An arginine on one of the target's helices offers a binder several things at once: a positive charge, a set of hydrogen-bond donors and a long hydrocarbon stem to lean against. It belongs to a bacterial 4Fe-4S dicluster domain-containing protein, and the design facing it is a 92-residue minibinder. Every structure and outcome here is computed, so a change in binding is a prediction and never a measurement.

The target sequence: MRKVLIAKYMSRCMGCMSCMFACARRVRKSLSVAKSAIRIKTKGGYSSGNMVADHCLGCEEPPCIPFCPEGALVKRKNGGIILKPDLCNGCKKCIEGCPVRAIFWDEEKKLPIFCIHCGNCVEFCPHKCLEIGEI

The starting binder: QHELEAKSFEEAKELLKRYLGKHFPIDDGVIDNMLKIYLIPDDLFKGKEVEVYQHFFYEKDGKKYKVEIYYKIKYNKNNKIEKLYIKHKIYN

Structure prediction before any mutation:
Amino acid sequence: MRKVLIAKYMSRCMGCMSCMFACARRVRKSLSVAKSAIRIKTKGGYSSGNMVADHCLGCEEPPCIPFCPEGALVKRKNGGIILKPDLCNGCKKCIEGCPVRAIFWDEEKKLPIFCIHCGNCVEFCPHKCLEIGEI
Amino acid sequence: QHELEAKSFEEAKELLKRYLGKHFPIDDGVIDNMLKIYLIPDDLFKGKEVEVYQHFFYEKDGKKYKVEIYYKIKYNKNNKIEKLYIKHKIYN
């Protein structure tokens, strides 16, 4: 059983960025969307109306883990990964290990940024596009 | 650019709703979330002035619009909003 962030209703999304601000604020004490573990983008430009959310899927067997030479990424109990930051050497190899490209990089701290499925962003979506689901 | 003086979350919310409501449809939940994000207690913005960019997409009469909103927020030494400046730009 996995307990992970699911972008279930993105057709409701208006692109307001609230989820990204909430995430960056919570995980990095920042208002920069570059510090957010969830990234909202248009697929085909804003006039297409197609909004997508890039975030860690919470894989049961995370393919990114073997890409870390220092063992800094470990399995999260309920799916996905957890970072041991003291072990991270800053090599960025984990980014290559994500098949959906949902590991981002904190250029200030030289650490990866990825969703830990905390659900904070869910509370800040005014159109209920996001949820924490059990799968 | 408009200066909005607010000494509380609810006052800032009402001033933002009045300003933004004059110019485009905006979801009250977006306004509430923005102010709630900035008022989460810690020392992050104590005594600072920050600039924030936000955008929305909306549809009116079959046409799609992008609104860009630029905030400049002054926090007092108690980590509360002291002054809020706002401007916007609309694209179709």

That arginine is the target's R25. In the starting model, the binder's second helix lies against the target's F21, A22, R25, L31 and F124, and the loop after it brings the binder's D42 into a salt bridge with R25. The binder's second strand runs along the target's loop from M14 to M17, while its third strand reaches the target's Y46, S47 and S48. Each round makes one mutation in the baseline, the best design so far.

Round 1 changes F to Y at position 45, and the mutation is predicted to be neutral. The phenylalanine, in the binder's loop, rests against the target's R25 and L31. Tyrosine keeps L31 and lets go of R25, and its hydroxyl finds no hydrogen-bond partner on the target. The baseline keeps F45.

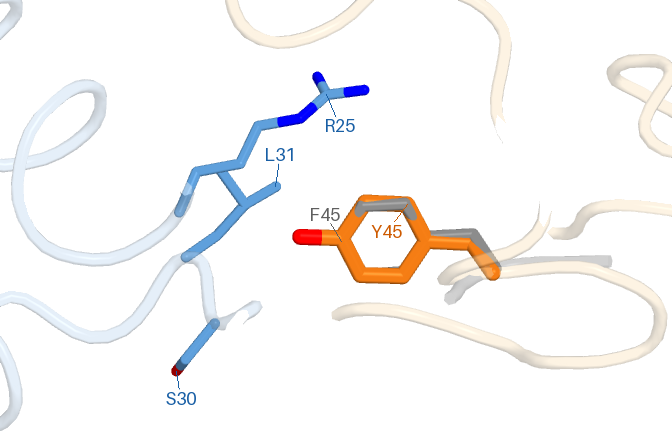
F to Y at position 45 beside the target's R25, S30 and L31, with the old side chain in gray, the new one in orange and target residues in blue. Only one of the repeated predictions is pictured each time, with dashes for its possible hydrogen bonds; a bond that most other predictions lack is treated as absent in the text.

Round 2 tries F to L at position 56, which is predicted to be tolerated, with no real gain. On the binder's second strand, the ring covers the target's M14 and C16, whereas leucine reaches only C16. A smaller hydrophobic side chain seems adequate here, but the baseline stays as it is.

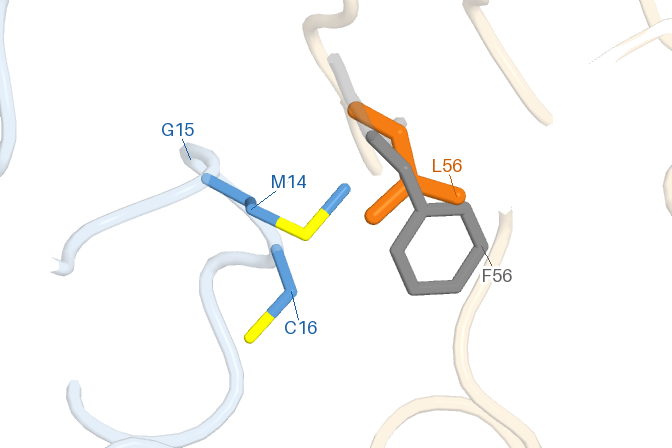
F to L at position 56, with the target's M14, G15 and C16.

In round 3, Y to D at position 38 is predicted to be severely damaging. The tyrosine sits on the binder's second helix, against the target's L31. With aspartate there, the complex can no longer be modelled with confidence, so there are no new contacts to read. A short, charged side chain is plausibly a poor partner for leucine, and it also supports a helix less well. The mutation is discarded.

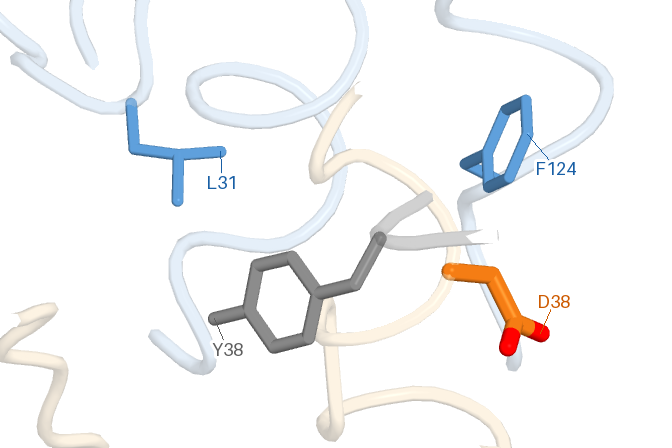
Y to D at position 38, with the variant laid onto the earlier design's pose near the target's L31 and F124.

Round 4 swaps P to G at position 41, and the modelled interface improves greatly. This loop proline only grazes the target's R25, and glycine makes no lasting contact at all. The changes come elsewhere: the binder's V30 and M34 now touch the target's M14, and its N33 touches the target's P126. Meanwhile the binder's V30 leaves the target's C16, and hydrogen bonds from the binder's N33 to the target's F124 and from the binder's I40 to R25 disappear. Exchanging the most constrained residue for the most flexible may let the preceding helix settle differently. G41 joins the baseline.

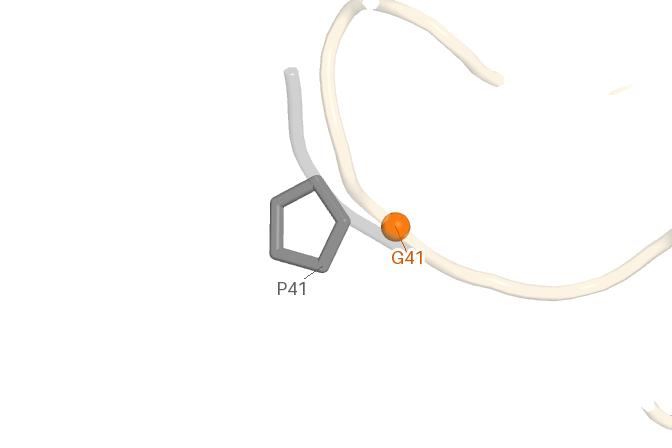
P to G at position 41, with the old binder laid onto the new pose and no target residue close enough to be drawn.

With L to I at position 44, round 5 comes out far behind in the prediction. Leucine in this binder loop lies against the target's R25 and K29, while isoleucine holds only K29. The binder's V30 and M34 also lose their contacts with the target's M14. In this setting, moving the side chain's branch closer to the backbone seems to disturb packing well beyond the loop. The baseline keeps L44.

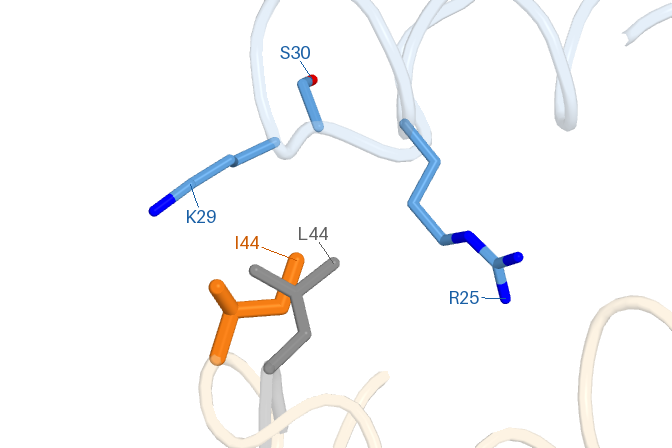
L to I at position 44, with the target's R25, K29 and S30.

Round 6 makes Q to F at position 54 and is markedly inferior by the score. From the second strand, the glutamine hydrogen-bonds to the backbone of the target's C16 and leans on its F21. The phenylalanine variant yields no reliable model of the complex. A ring cannot supply that hydrogen bond and may be too bulky for the space, so the loss could have either cause. Q54 stays.

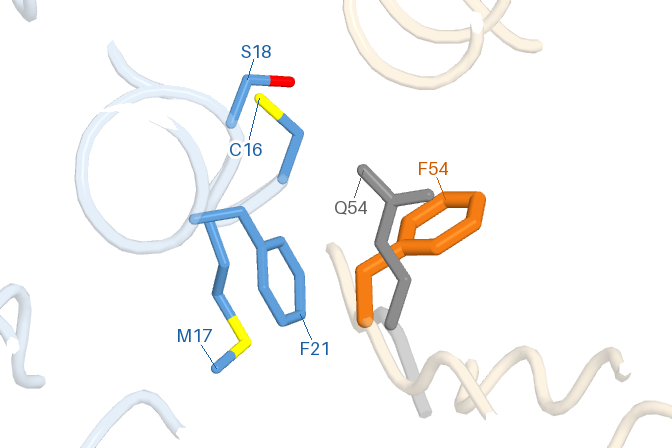
Q to F at position 54, with the target's C16, M17, S18 and F21.

In round 7, Y to F at position 38 is predicted to be beneficial. In the current baseline the tyrosine only brushes the target's F21 and L31. Phenylalanine settles against both, and the binder's V52 gains a contact with L31 too. Removing the hydroxyl probably lets the ring sit closer to this nonpolar patch, which fits the poor showing of aspartate. F38 is carried forward alongside G41.

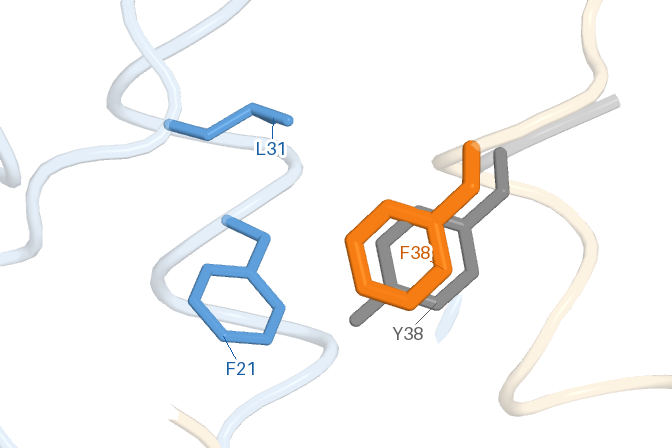
Y to F at position 38, with the target's F21 and L31.

Round 8 brings I to N at position 40, and the modelled interface deteriorates. The isoleucine, just past the second helix, nestles against the target's R25 and F124. Asparagine gives up that packing and has only a backbone hydrogen bond to R25, while the binder's K36 loses a hydrogen bond to the backbone of the target's E123. The polar contact apparently does not repay the lost hydrophobic cover, and I40 is retained.

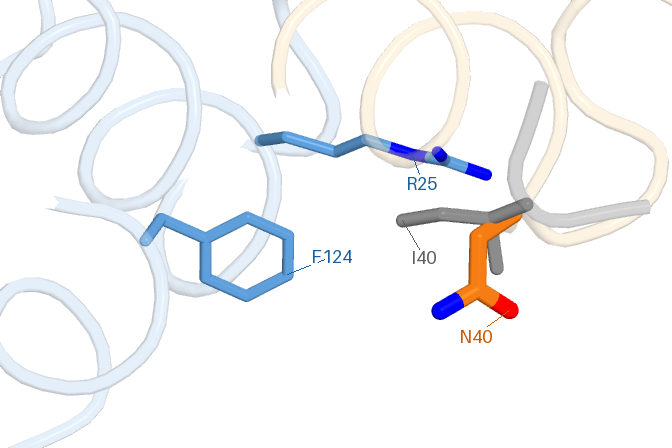
I to N at position 40, with the target's R25 and F124.

Round 9 tests I to Y at position 37 and comes out level in the prediction. This helix residue touches the target's F21, A22, R25 and F124. Tyrosine keeps them all, reaches the target's L31 and adds a backbone hydrogen bond to R25. However, the binder's F38 loses L31, so the larger ring may just be taking over a neighbour's job. The baseline does not change.

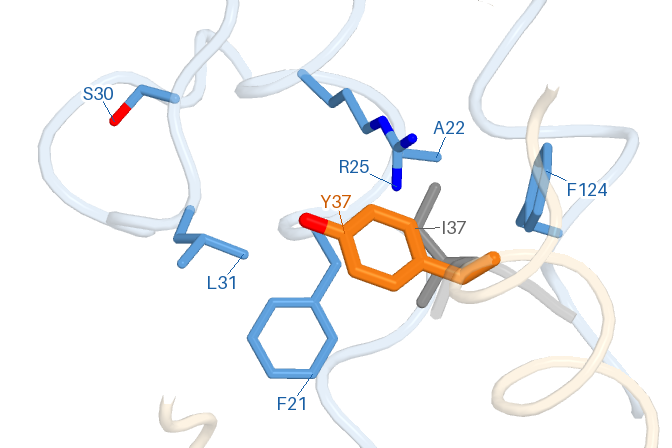
I to Y at position 37, with the target's F21, A22, R25, L31 and F124.

In round 10, F to R at position 56 is predicted to be strongly deleterious. Arginine still touches the target's M14 and C16, but it brings a charge to nonpolar, sulfur-containing side chains, a likely cost. Farther off, the binder's K36 loses its hold on the target's E123 and F124. Backbone hydrogen bonds from the binder's I37 and I40 to R25 appear without rescuing the design, and F56 remains.

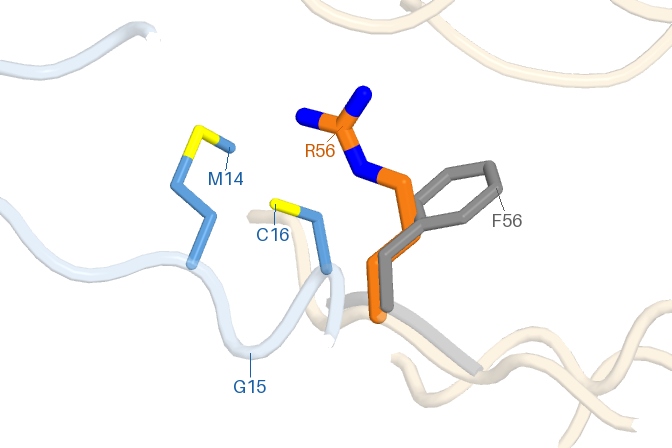
F to R at position 56, with the target's M14, G15 and C16.

Round 11, Q to R at position 54, is inferior by the score. Arginine preserves glutamine's hydrogen bond to the backbone of the target's C16 and its contact with F21, and even adds a hydrogen bond to the target's S18. Those contacts do not explain the decline. Together with the phenylalanine result, it suggests that the spot suits a modestly sized, uncharged polar residue. The baseline keeps its glutamine.

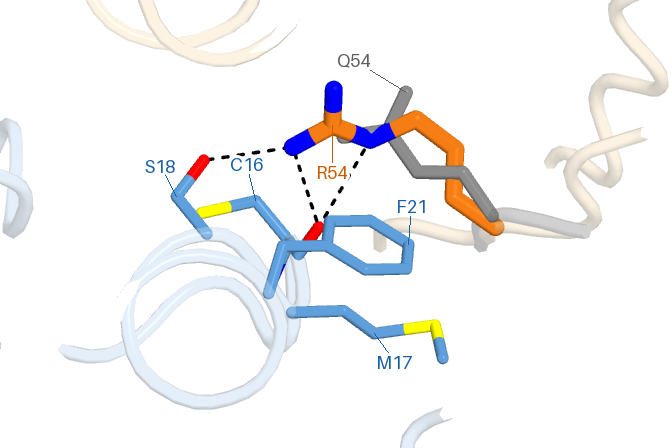
Q to R at position 54, with the target's C16, M17, S18 and F21.

Round 12 puts in K to E at position 36, and the modelled interface deteriorates sharply. From the second helix, lysine lies along the target's F124 and hydrogen-bonds to the backbone of its E123. Glutamate keeps no stable contact with the target. It is shorter, cannot donate a hydrogen bond to a backbone carbonyl, and may be repelled by the acidic E123. K36 stays.

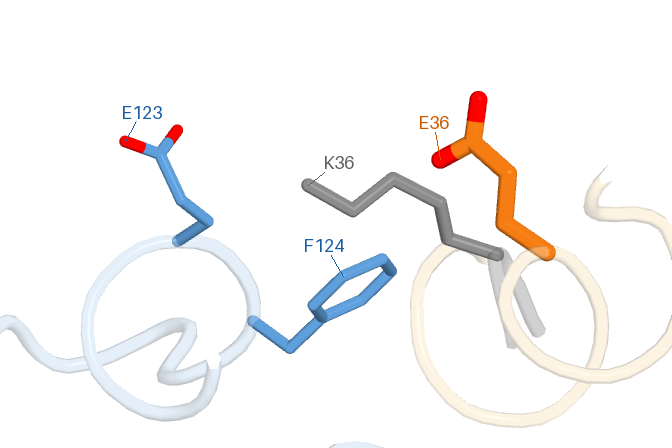
K to E at position 36, with the target's E123 and F124.

In round 13, I to E at position 40 comes out behind in the prediction. An acid near the target's R25 might be expected to form a salt bridge, but glutamate reaches it only through a backbone hydrogen bond. Isoleucine's packing against the target's R25 and F124 is gone, as is the salt bridge from the binder's D42. As with asparagine, the position seems to need hydrophobic bulk, and the mutation is dropped.

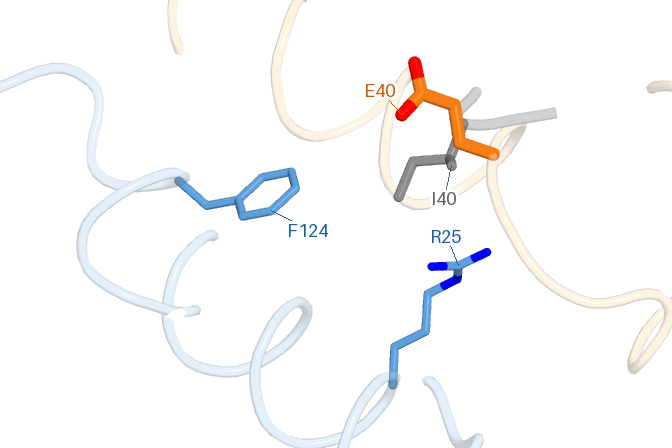
I to E at position 40, with the target's R25 and F124.

Round 14 returns to L to I at position 44, and the mutation is predicted to be advantageous. Isoleucine now keeps both of leucine's partners, the target's R25 and K29, and the binder's F45 gains a contact with K29. The only sequence difference from round 5 is F38 in place of Y38, so that residue may alter how the loop accommodates isoleucine. A mutation's predicted effect can reverse with its background. I44 enters the baseline with F38 and G41.

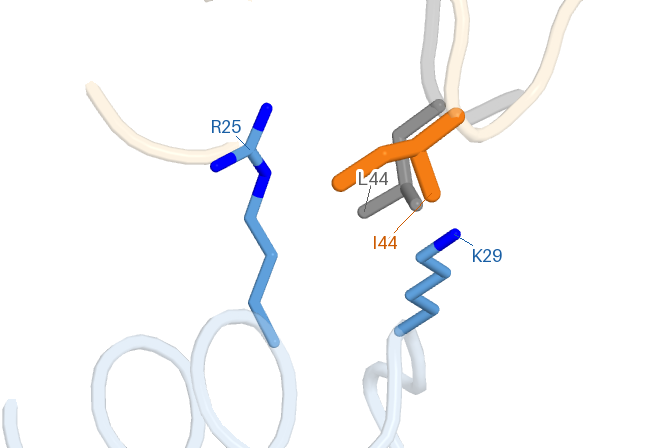
L to I at position 44, with the target's R25 and K29.

Round 15 changes N to I at position 92 and is far inferior by the score. This is the binder's C-terminal residue, and its backbone hydrogen-bonds to the target's Y46 with either side chain. The shifts are on the second helix, where some packing is exchanged and the binder's K36 loses its bond to the target's E123. The local contacts offer no explanation for so large a drop. N92 is kept.

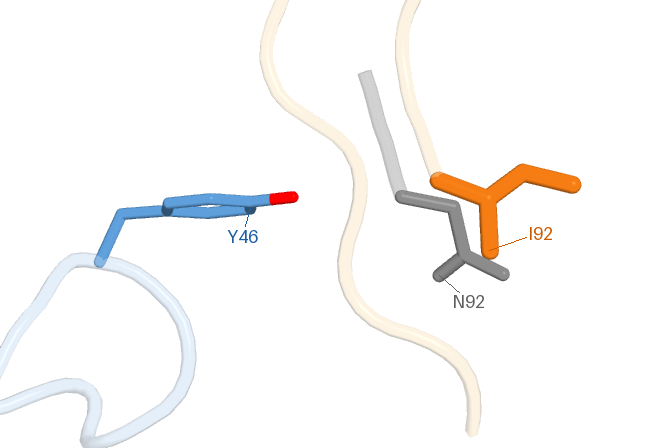
N to I at position 92, with the target's Y46.

In round 16, F to M at position 56 is predicted to be deleterious. Methionine touches the target's M14 and C16 as the ring does, but the binder's M34, K36 and I37 lose contacts with the target's C16, E123 and R25, respectively. Since leucine is tolerated in the starting design and arginine fares badly, this position may prefer a hydrophobic side chain that is also compact or rigid. The baseline holds.

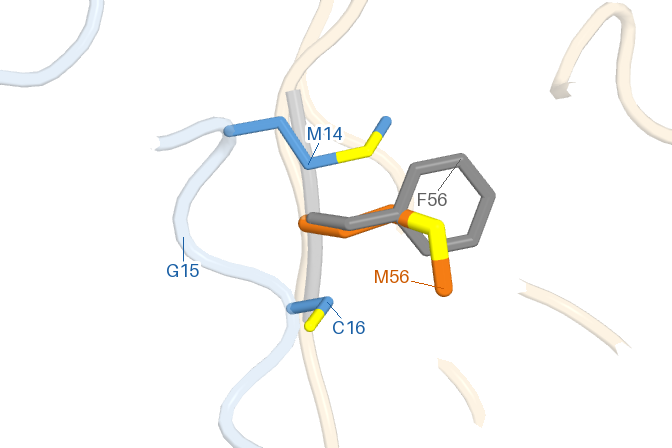
F to M at position 56, with the target's M14, G15 and C16.

With Y to L at position 53 in round 17, the modelled interface deteriorates. The tyrosine, on the second strand, lies against the target's M17, while leucine makes only glancing contact with M17 and F21. Aromatic rings pair well with methionine, and leucine probably lacks the reach and the flat face. Y53 stays.

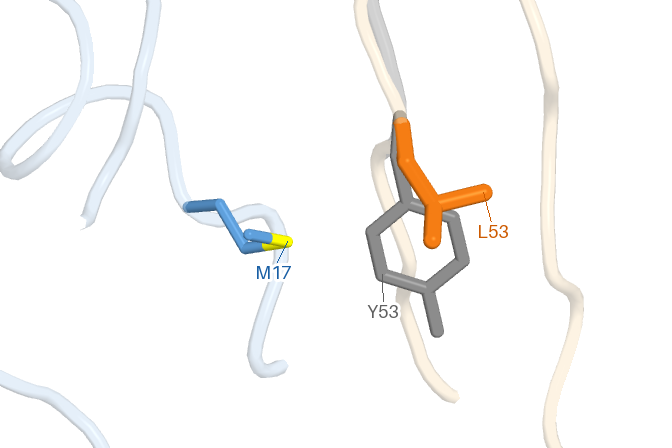
Y to L at position 53, with the target's M17.

Round 18 tries K to L at position 64, which comes out behind in the prediction. From the third strand, lysine touches the target's S47 and G49 and hydrogen-bonds to the backbone of its S48. Leucine touches the target's Y46 and S47 but cannot make that bond, and the binder's N92 loses its own bond to Y46. This serine-rich stretch seems better served by a long hydrogen-bond donor, so K64 remains.

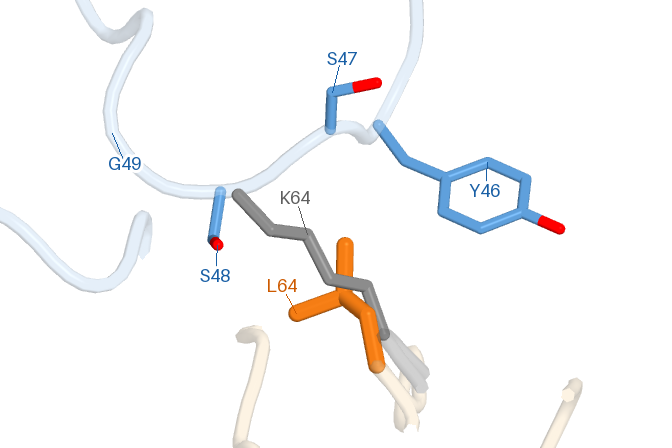
K to L at position 64, with the target's Y46, S47, S48 and G49.

In round 19, K to F at position 66 is predicted to be damaging. Either side chain rests on the target's Y46, but with phenylalanine the neighbouring strand loosens. The binder's Y53 loses the target's M17, its H55 loses a hydrogen bond to the backbone of the target's G15, and its F57 no longer touches G15. The rigid ring may nudge that strand out of place. K66 is retained.

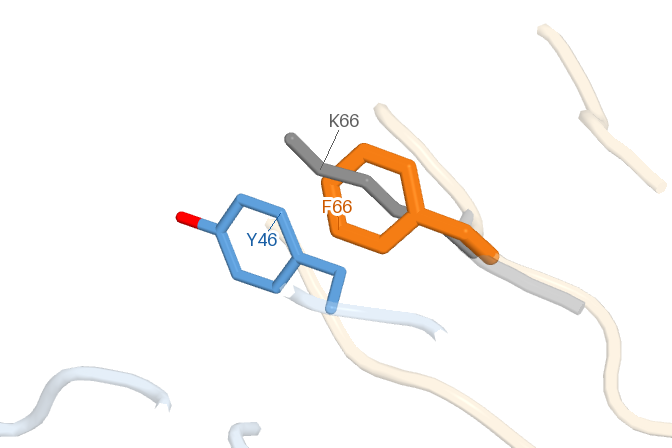
K to F at position 66, with the target's Y46.

The best design overall is the baseline from round 14, which combines Y to F at position 38, P to G at position 41 and L to I at position 44. It is far superior to the start by the score, and its interface is modelled with confidence.

The final sequence: QHELEAKSFEEAKELLKRYLGKHFPIDDGVIDNMLKIFLIGDDIFKGKEVEVYQHFFYEKDGKKYKVEIYYKIKYNKNNKIEKLYIKHKIYN

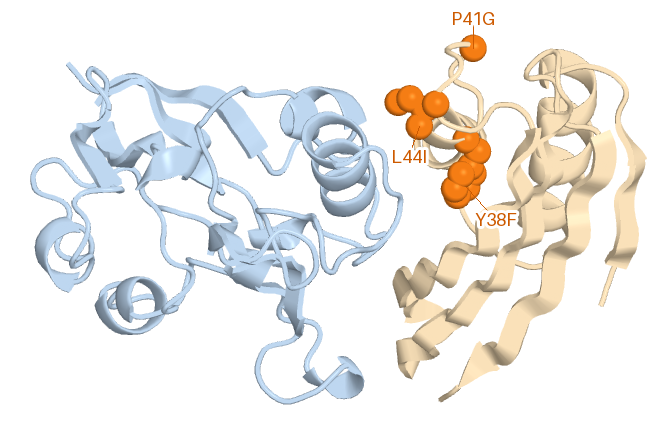
The whole final complex, with the target in pale blue, the binder in pale orange and the side chains that differ from the start as orange spheres.

Against this target, the predictions favor hydrophobic cover for its F21, R25, L31 and F124. On the binder, that means phenylalanine at 38, isoleucine at 40, and isoleucine or tyrosine at 37, with D42 supplying the salt bridge to R25. The loop does better with glycine than proline at 41, and isoleucine at 44 helps only once F38 is present.

Along the target's M14 to M17 loop, they favor an aromatic ring at binder position 53, glutamine at 54, and phenylalanine or perhaps leucine at 56. The binder's H55 and F57, neither of them varied, hydrogen-bond to that loop's backbone. Lysines are preferred at binder positions 36 and 64, where they can donate hydrogen bonds to the target's backbone, and lysine at 66 and asparagine at 92 are best left in place.

The changes to avoid, by these predictions, are an acid at binder position 36 or 38, a polar residue at 40, a larger side chain at 54, and a long, flexible one at 56. An added hydrogen bond is no guarantee of better predicted binding, particularly when it comes at the cost of packing.